# Fitting a nanobody to a polysaccharide lyase beta-sandwich domain

This site asks a binder to handle two kinds of surface at once: strands that mix greasy side chains with polar and charged ones, and loops whose backbone groups need hydrogen-bond partners when buried. The target is a polysaccharide lyase beta-sandwich domain-containing protein from Streptobacillus moniliformis, and the binder is a nanobody. Every structure and effect here is computed, and none is measured.

Target sequence: MKRLDNVAHIIKKDNILAINSWKSDKLYFDGIEINNEISLIRKVNGTNVSLTIADPNHRLSEAKIVLDGYYTSKDLPVINKNNKTIITFKLDKNGMSKTINLIKK

Starting nanobody: EVQLQESGGGLVQAGGSLRLSCAASGRTSSINNVGWFRQAPGKEREFVAEIILEFGITYYADSVKGRFTISRDNAKNTVYLQMNSLKPEDTAVYYCAAQTSDDGNTMYWGQGTQVTVSS

Numbering runs sequentially along each chain rather than following an antibody scheme. Each mutant is compared with the working design, meaning the best one so far.

## S101->K + M107->A

This mutant's predicted grip on the target is far looser than before. In CDR3, S101 has no steady contact, while M107 rests against target M96. Alanine would give up most of that nonpolar surface, but the mutant has no reliable pose in which to check.

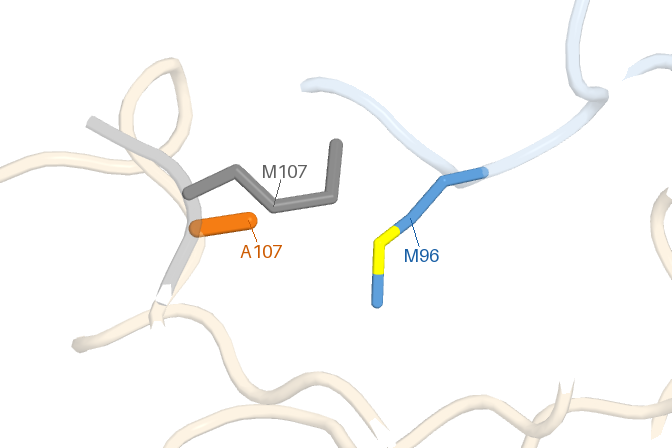
M107->A beside target M96, with the old side chain gray, the new one orange and target residues blue. Dashes in these pictures mark polar contacts in a single prediction; the text follows the consensus of the predictions, so the two can differ.

## S101->R + M107->A

This mutant should bind much less avidly than the working design. Arginine in place of lysine again yields no trustworthy pose. Both mutants shorten M107 and add positive charge, so either could be responsible.

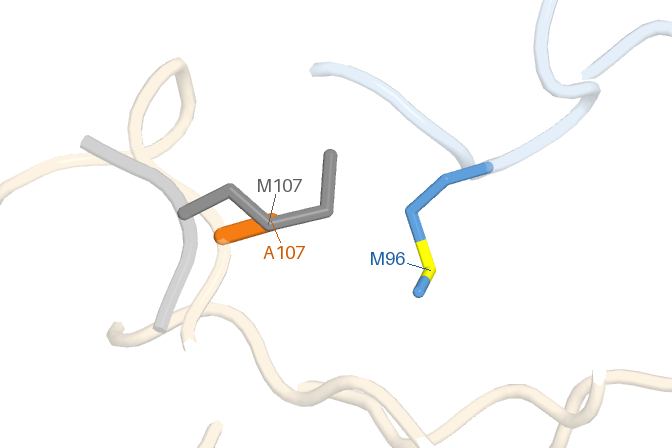
M107->A beside target M96.

## N32->F + E50->H

With these swaps, the nanobody becomes a weaker predicted binder. N32 in CDR1 only grazes the target, but E50 in CDR2 lies against target M96 and hydrogen-bonds to both the backbone and side chain of S97. Histidine may not reproduce the carboxylate's geometry, though the mutant's pose is too uncertain to tell.

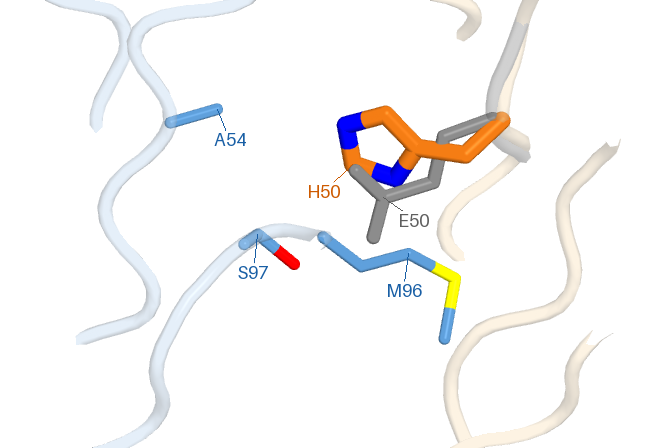
E50->H near target A54, M96 and S97, with the mutant laid onto the earlier design's pose.

## N33->R + F55->N

The pair severely compromises predicted affinity. N33 in CDR1 hydrogen-bonds to target S97, and F55 in CDR2 leans on target K13 and I16. A long cation replaces the compact amide and a polar group replaces the ring, leaving no convincing pose.

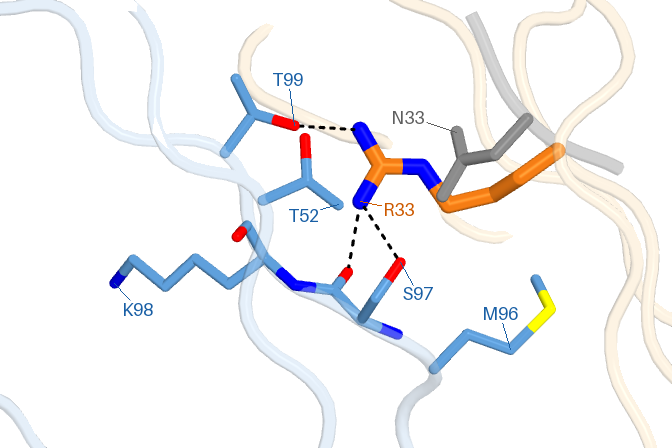
N33->R near target T52 and M96 through T99.

## Q99->M + M107->L

The modelled grip is tighter than before, and this becomes the working design. Binder M99 touches target M96 as glutamine did, plausibly offering a better nonpolar match, while L107 only brushes it. Binder N33 shifts its hydrogen bond to the target S97 backbone, and binder N105 gains contact with target K98 and a bond to the T99 backbone. The benefit may therefore be partly indirect.

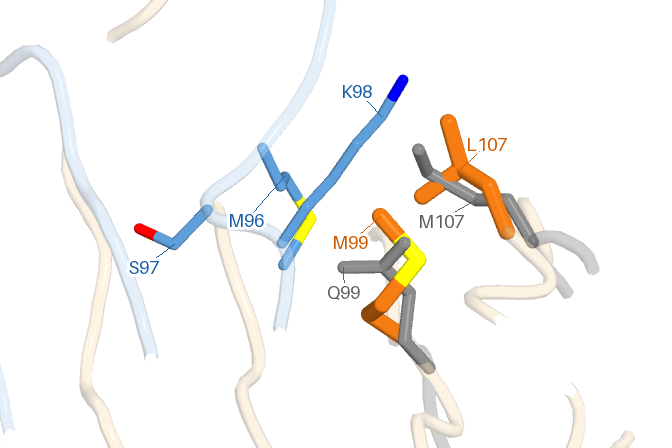
Q99->M + M107->L beside target M96, S97 and K98.

## N33->Y + E50->M

This mutant should bind far less avidly than the working design. Binder N33 and E50 both touch target M96 and hydrogen-bond to S97. Tyrosine is much bulkier than asparagine, and methionine cannot stand in for a carboxylate, which may explain why no dependable pose emerges.

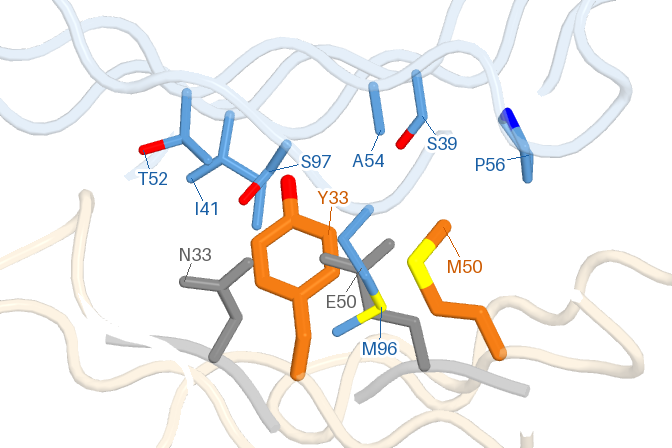
N33->Y + E50->M among target residues including A54, M96 and S97.

## G35->S + E50->D

Once these swaps are in, the nanobody is expected to be a much weaker binder, and its pose is unresolved. G35 in CDR1 sits at the edge of contact with target M96, where a side chain might crowd things. Aspartate keeps the charge of E50 but may fall short of target S97.

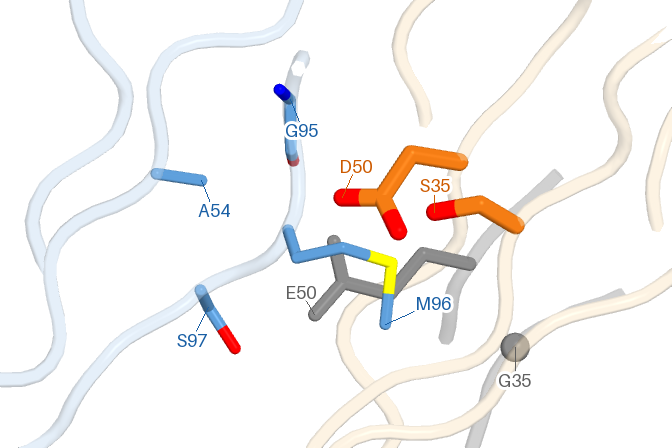
G35->S + E50->D near target A54, G95, M96 and S97.

## M99->Q + S101->R

These swaps reduce predicted affinity. The restored glutamine only skims target M96 and S97, and R101 finds no steady partner where serine had come to rest on target T99. Binder N33 reverts to its earlier hydrogen bond, while binder F55 and N105 lose target A18 and K98, respectively. This fits a preference for methionine at binder position 99, though the arginine confounds the comparison.

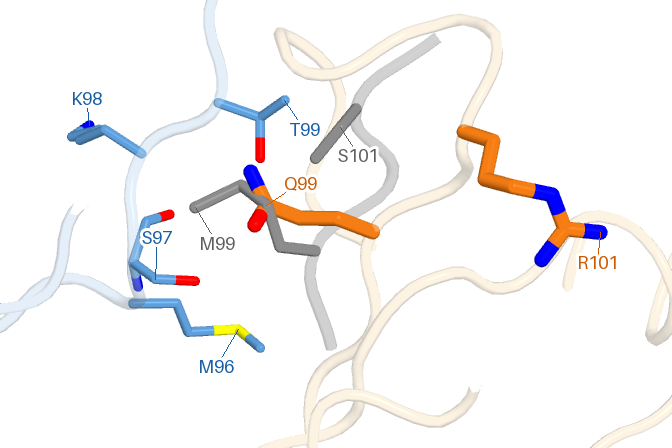
M99->Q + S101->R beside target M96 through T99.

## G35->T + I57->T

The computed grip is far looser than before. Threonine adds a branched side chain close to target M96 and, in CDR2, puts a hydroxyl where I57 meets the greasy target I41. Either could be costly, and there is no credible pose to separate them.

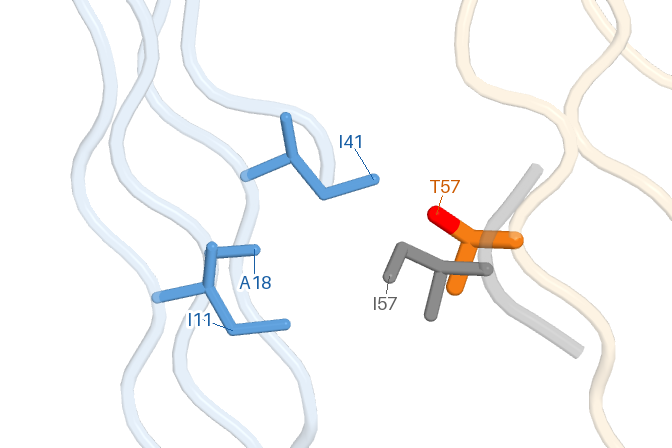
I57->T near target I11, A18 and I41.

## I57->F + L107->Y

This mutant should bind more avidly, and it takes over as the working design. Where isoleucine reached only target I41, F57 also covers A18 and N20. Y107 turns a marginal contact into packing on target M96 and K98, with a hydrogen bond to the M96 backbone. Both rings seem to fill available surface, so they share the credit.

Elsewhere, binder F47 meets target N94 and binder Y59 hydrogen-bonds to target S39. Binder I52 loses target I41, and binder N105 gives up its recent contacts.

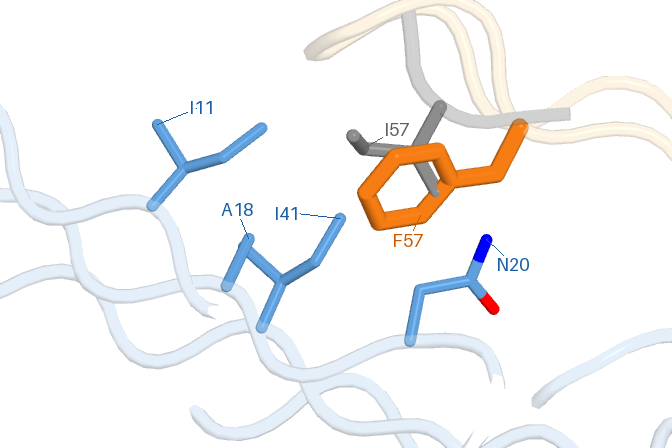
I57->F near target I11, A18, N20 and I41.

## E54->Q + Y107->G

With this pair, the nanobody becomes a far weaker binder in the model. E54 in CDR2 touches target I16 and forms a salt bridge with K43. Neutral glutamine lies against I41 and K43 but cannot keep the charge pairing. Glycine, meanwhile, retains none of Y107's steady contacts.

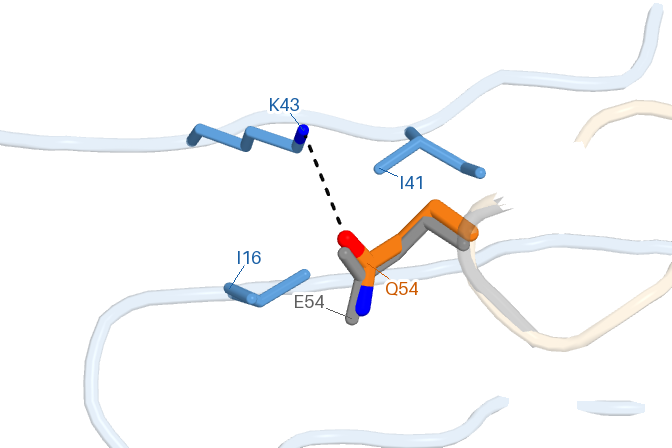
E54->Q beside target I16, I41 and K43.

## E50->I + F55->I

The swaps sharply cut predicted affinity, and no clear pose remains. Isoleucine cannot make E50's hydrogen bonds to target S97. It is also probably too compact to span target I11, I16 and A18 as F55 now does.

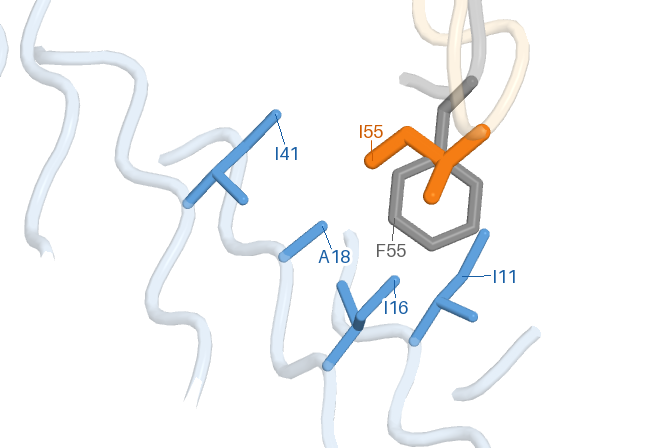
F55->I near target I11, I16, A18 and I41.

## F57->H + Y59->W

The predicted grip is looser than before. The smaller, more polar H57 barely reaches target A18, N20 and I41. In the same CDR2 stretch, W59 keeps tyrosine's packing on target S39, A54 and P56 but loses the hydrogen bond to S39. Binder I52 regains target I41, while binder E54 stops packing on target K43.

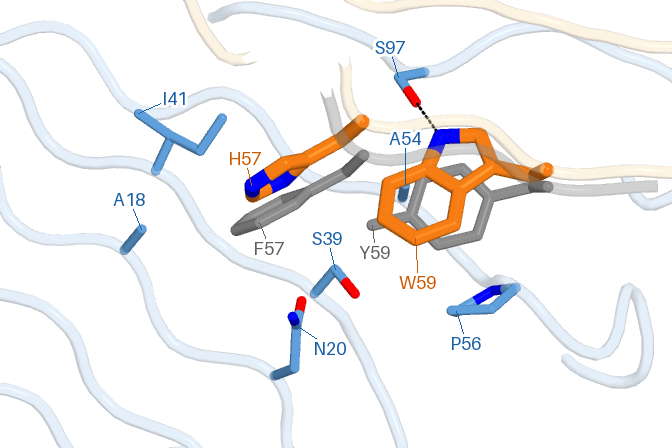
F57->H + Y59->W among target residues including A18, N20, S39, I41 and P56.

## D102->F + Y107->R

This mutant should bind much less avidly than the working design. In CDR3, D102 hardly touches target N101, and phenylalanine finds no steady contact. R107 still lies on target M96, but its hydrogen bond moves to the N94 backbone and it loses K98, perhaps through like-charge repulsion. Binder N105 picks up K98 instead, and framework F37 loses target G95.

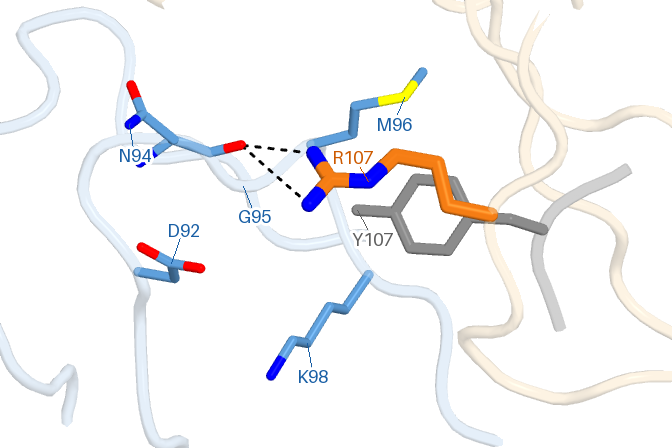
Y107->R near target D92, N94, G95, M96 and K98.

## F55->L + M99->E

After these swaps, the nanobody is predicted to be a much weaker binder. L55 holds only target I16, dropping I11 and A18. Binder E99 keeps target K98 and gains hydrogen bonds to target T99, but leaves M96, and binder Y107 moves its bond to the target S97 backbone. The new polar contacts apparently cannot repay the lost nonpolar packing.

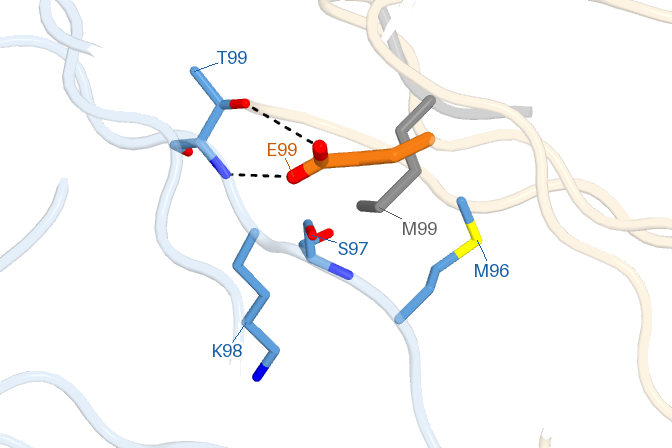
M99->E beside target M96 through T99.

## N33->R + Y107->K

This combination lowers predicted affinity. R33 has a defined pose this time, touching target M96 and hydrogen-bonding to S97 and T99, though asparagine's backbone bond is gone. K107 keeps M96 but loses tyrosine's hydrogen bond and its contact with target K98. Binder N32 also loses its bond to target T99, and binder E54 its packing on target I16 and K43. New contacts from binder R45, F55 and N105 evidently do not compensate.

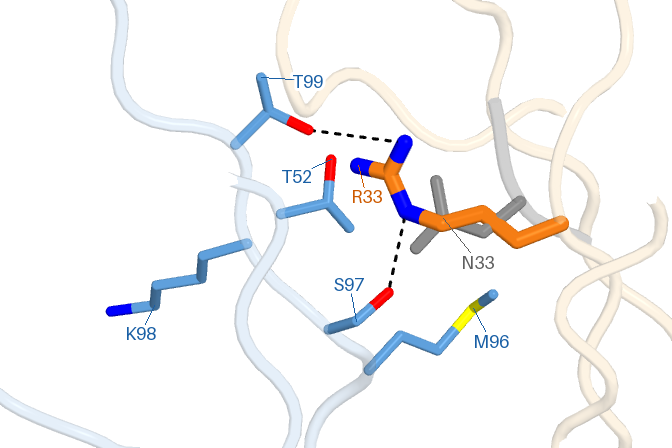
N33->R beside target T52 and M96 through T99.

## The resulting design

The best design overall is the I57->F + L107->Y mutant, which differs from the start by I57->F + Q99->M + M107->Y. Its predicted binding is far better than the starting nanobody's, with moderate confidence in the interface.

Final sequence: EVQLQESGGGLVQAGGSLRLSCAASGRTSSINNVGWFRQAPGKEREFVAEIILEFGFTYYADSVKGRFTISRDNAKNTVYLQMNSLKPEDTAVYYCAAMTSDDGNTYYWGQGTQVTVSS

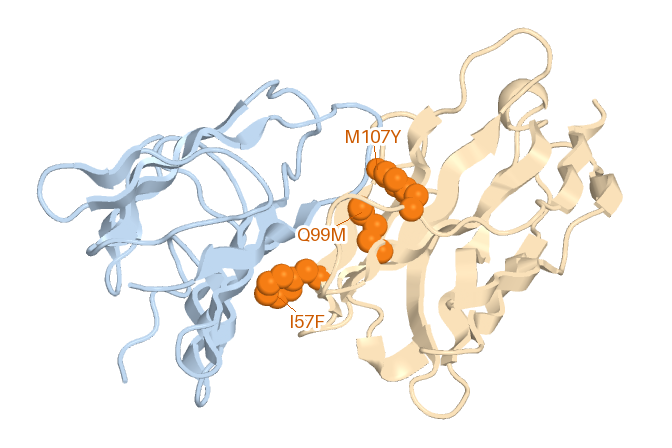
The whole final complex, with the target pale blue, the binder pale orange and side chains that differ from the start as orange spheres.

## What this target wants

Since all swaps come in pairs, preferences at single positions are inferences. The predictions favor surrounding target M96 with nonpolar surface from binder F37, M99 and Y107, with the tyrosine also bonding to the loop's backbone. Next door, target S97 appears to want hydrogen bonds from a compact amide at binder position 33 and a full-length glutamate at 50. Every mutant that replaces E50 or G35 loses a reliable pose.

On the strands, the predictions favor phenylalanines at binder positions 55 and 57 to cover target I11, I16, A18 and I41. Alongside them, binder E54 pairs with target K43 and binder Y59 bonds to target S39. They argue against smaller or more polar replacements for these phenylalanines, any side chain at binder position 35, a tiny residue at 107, and positive charge at 33, 101 or 107.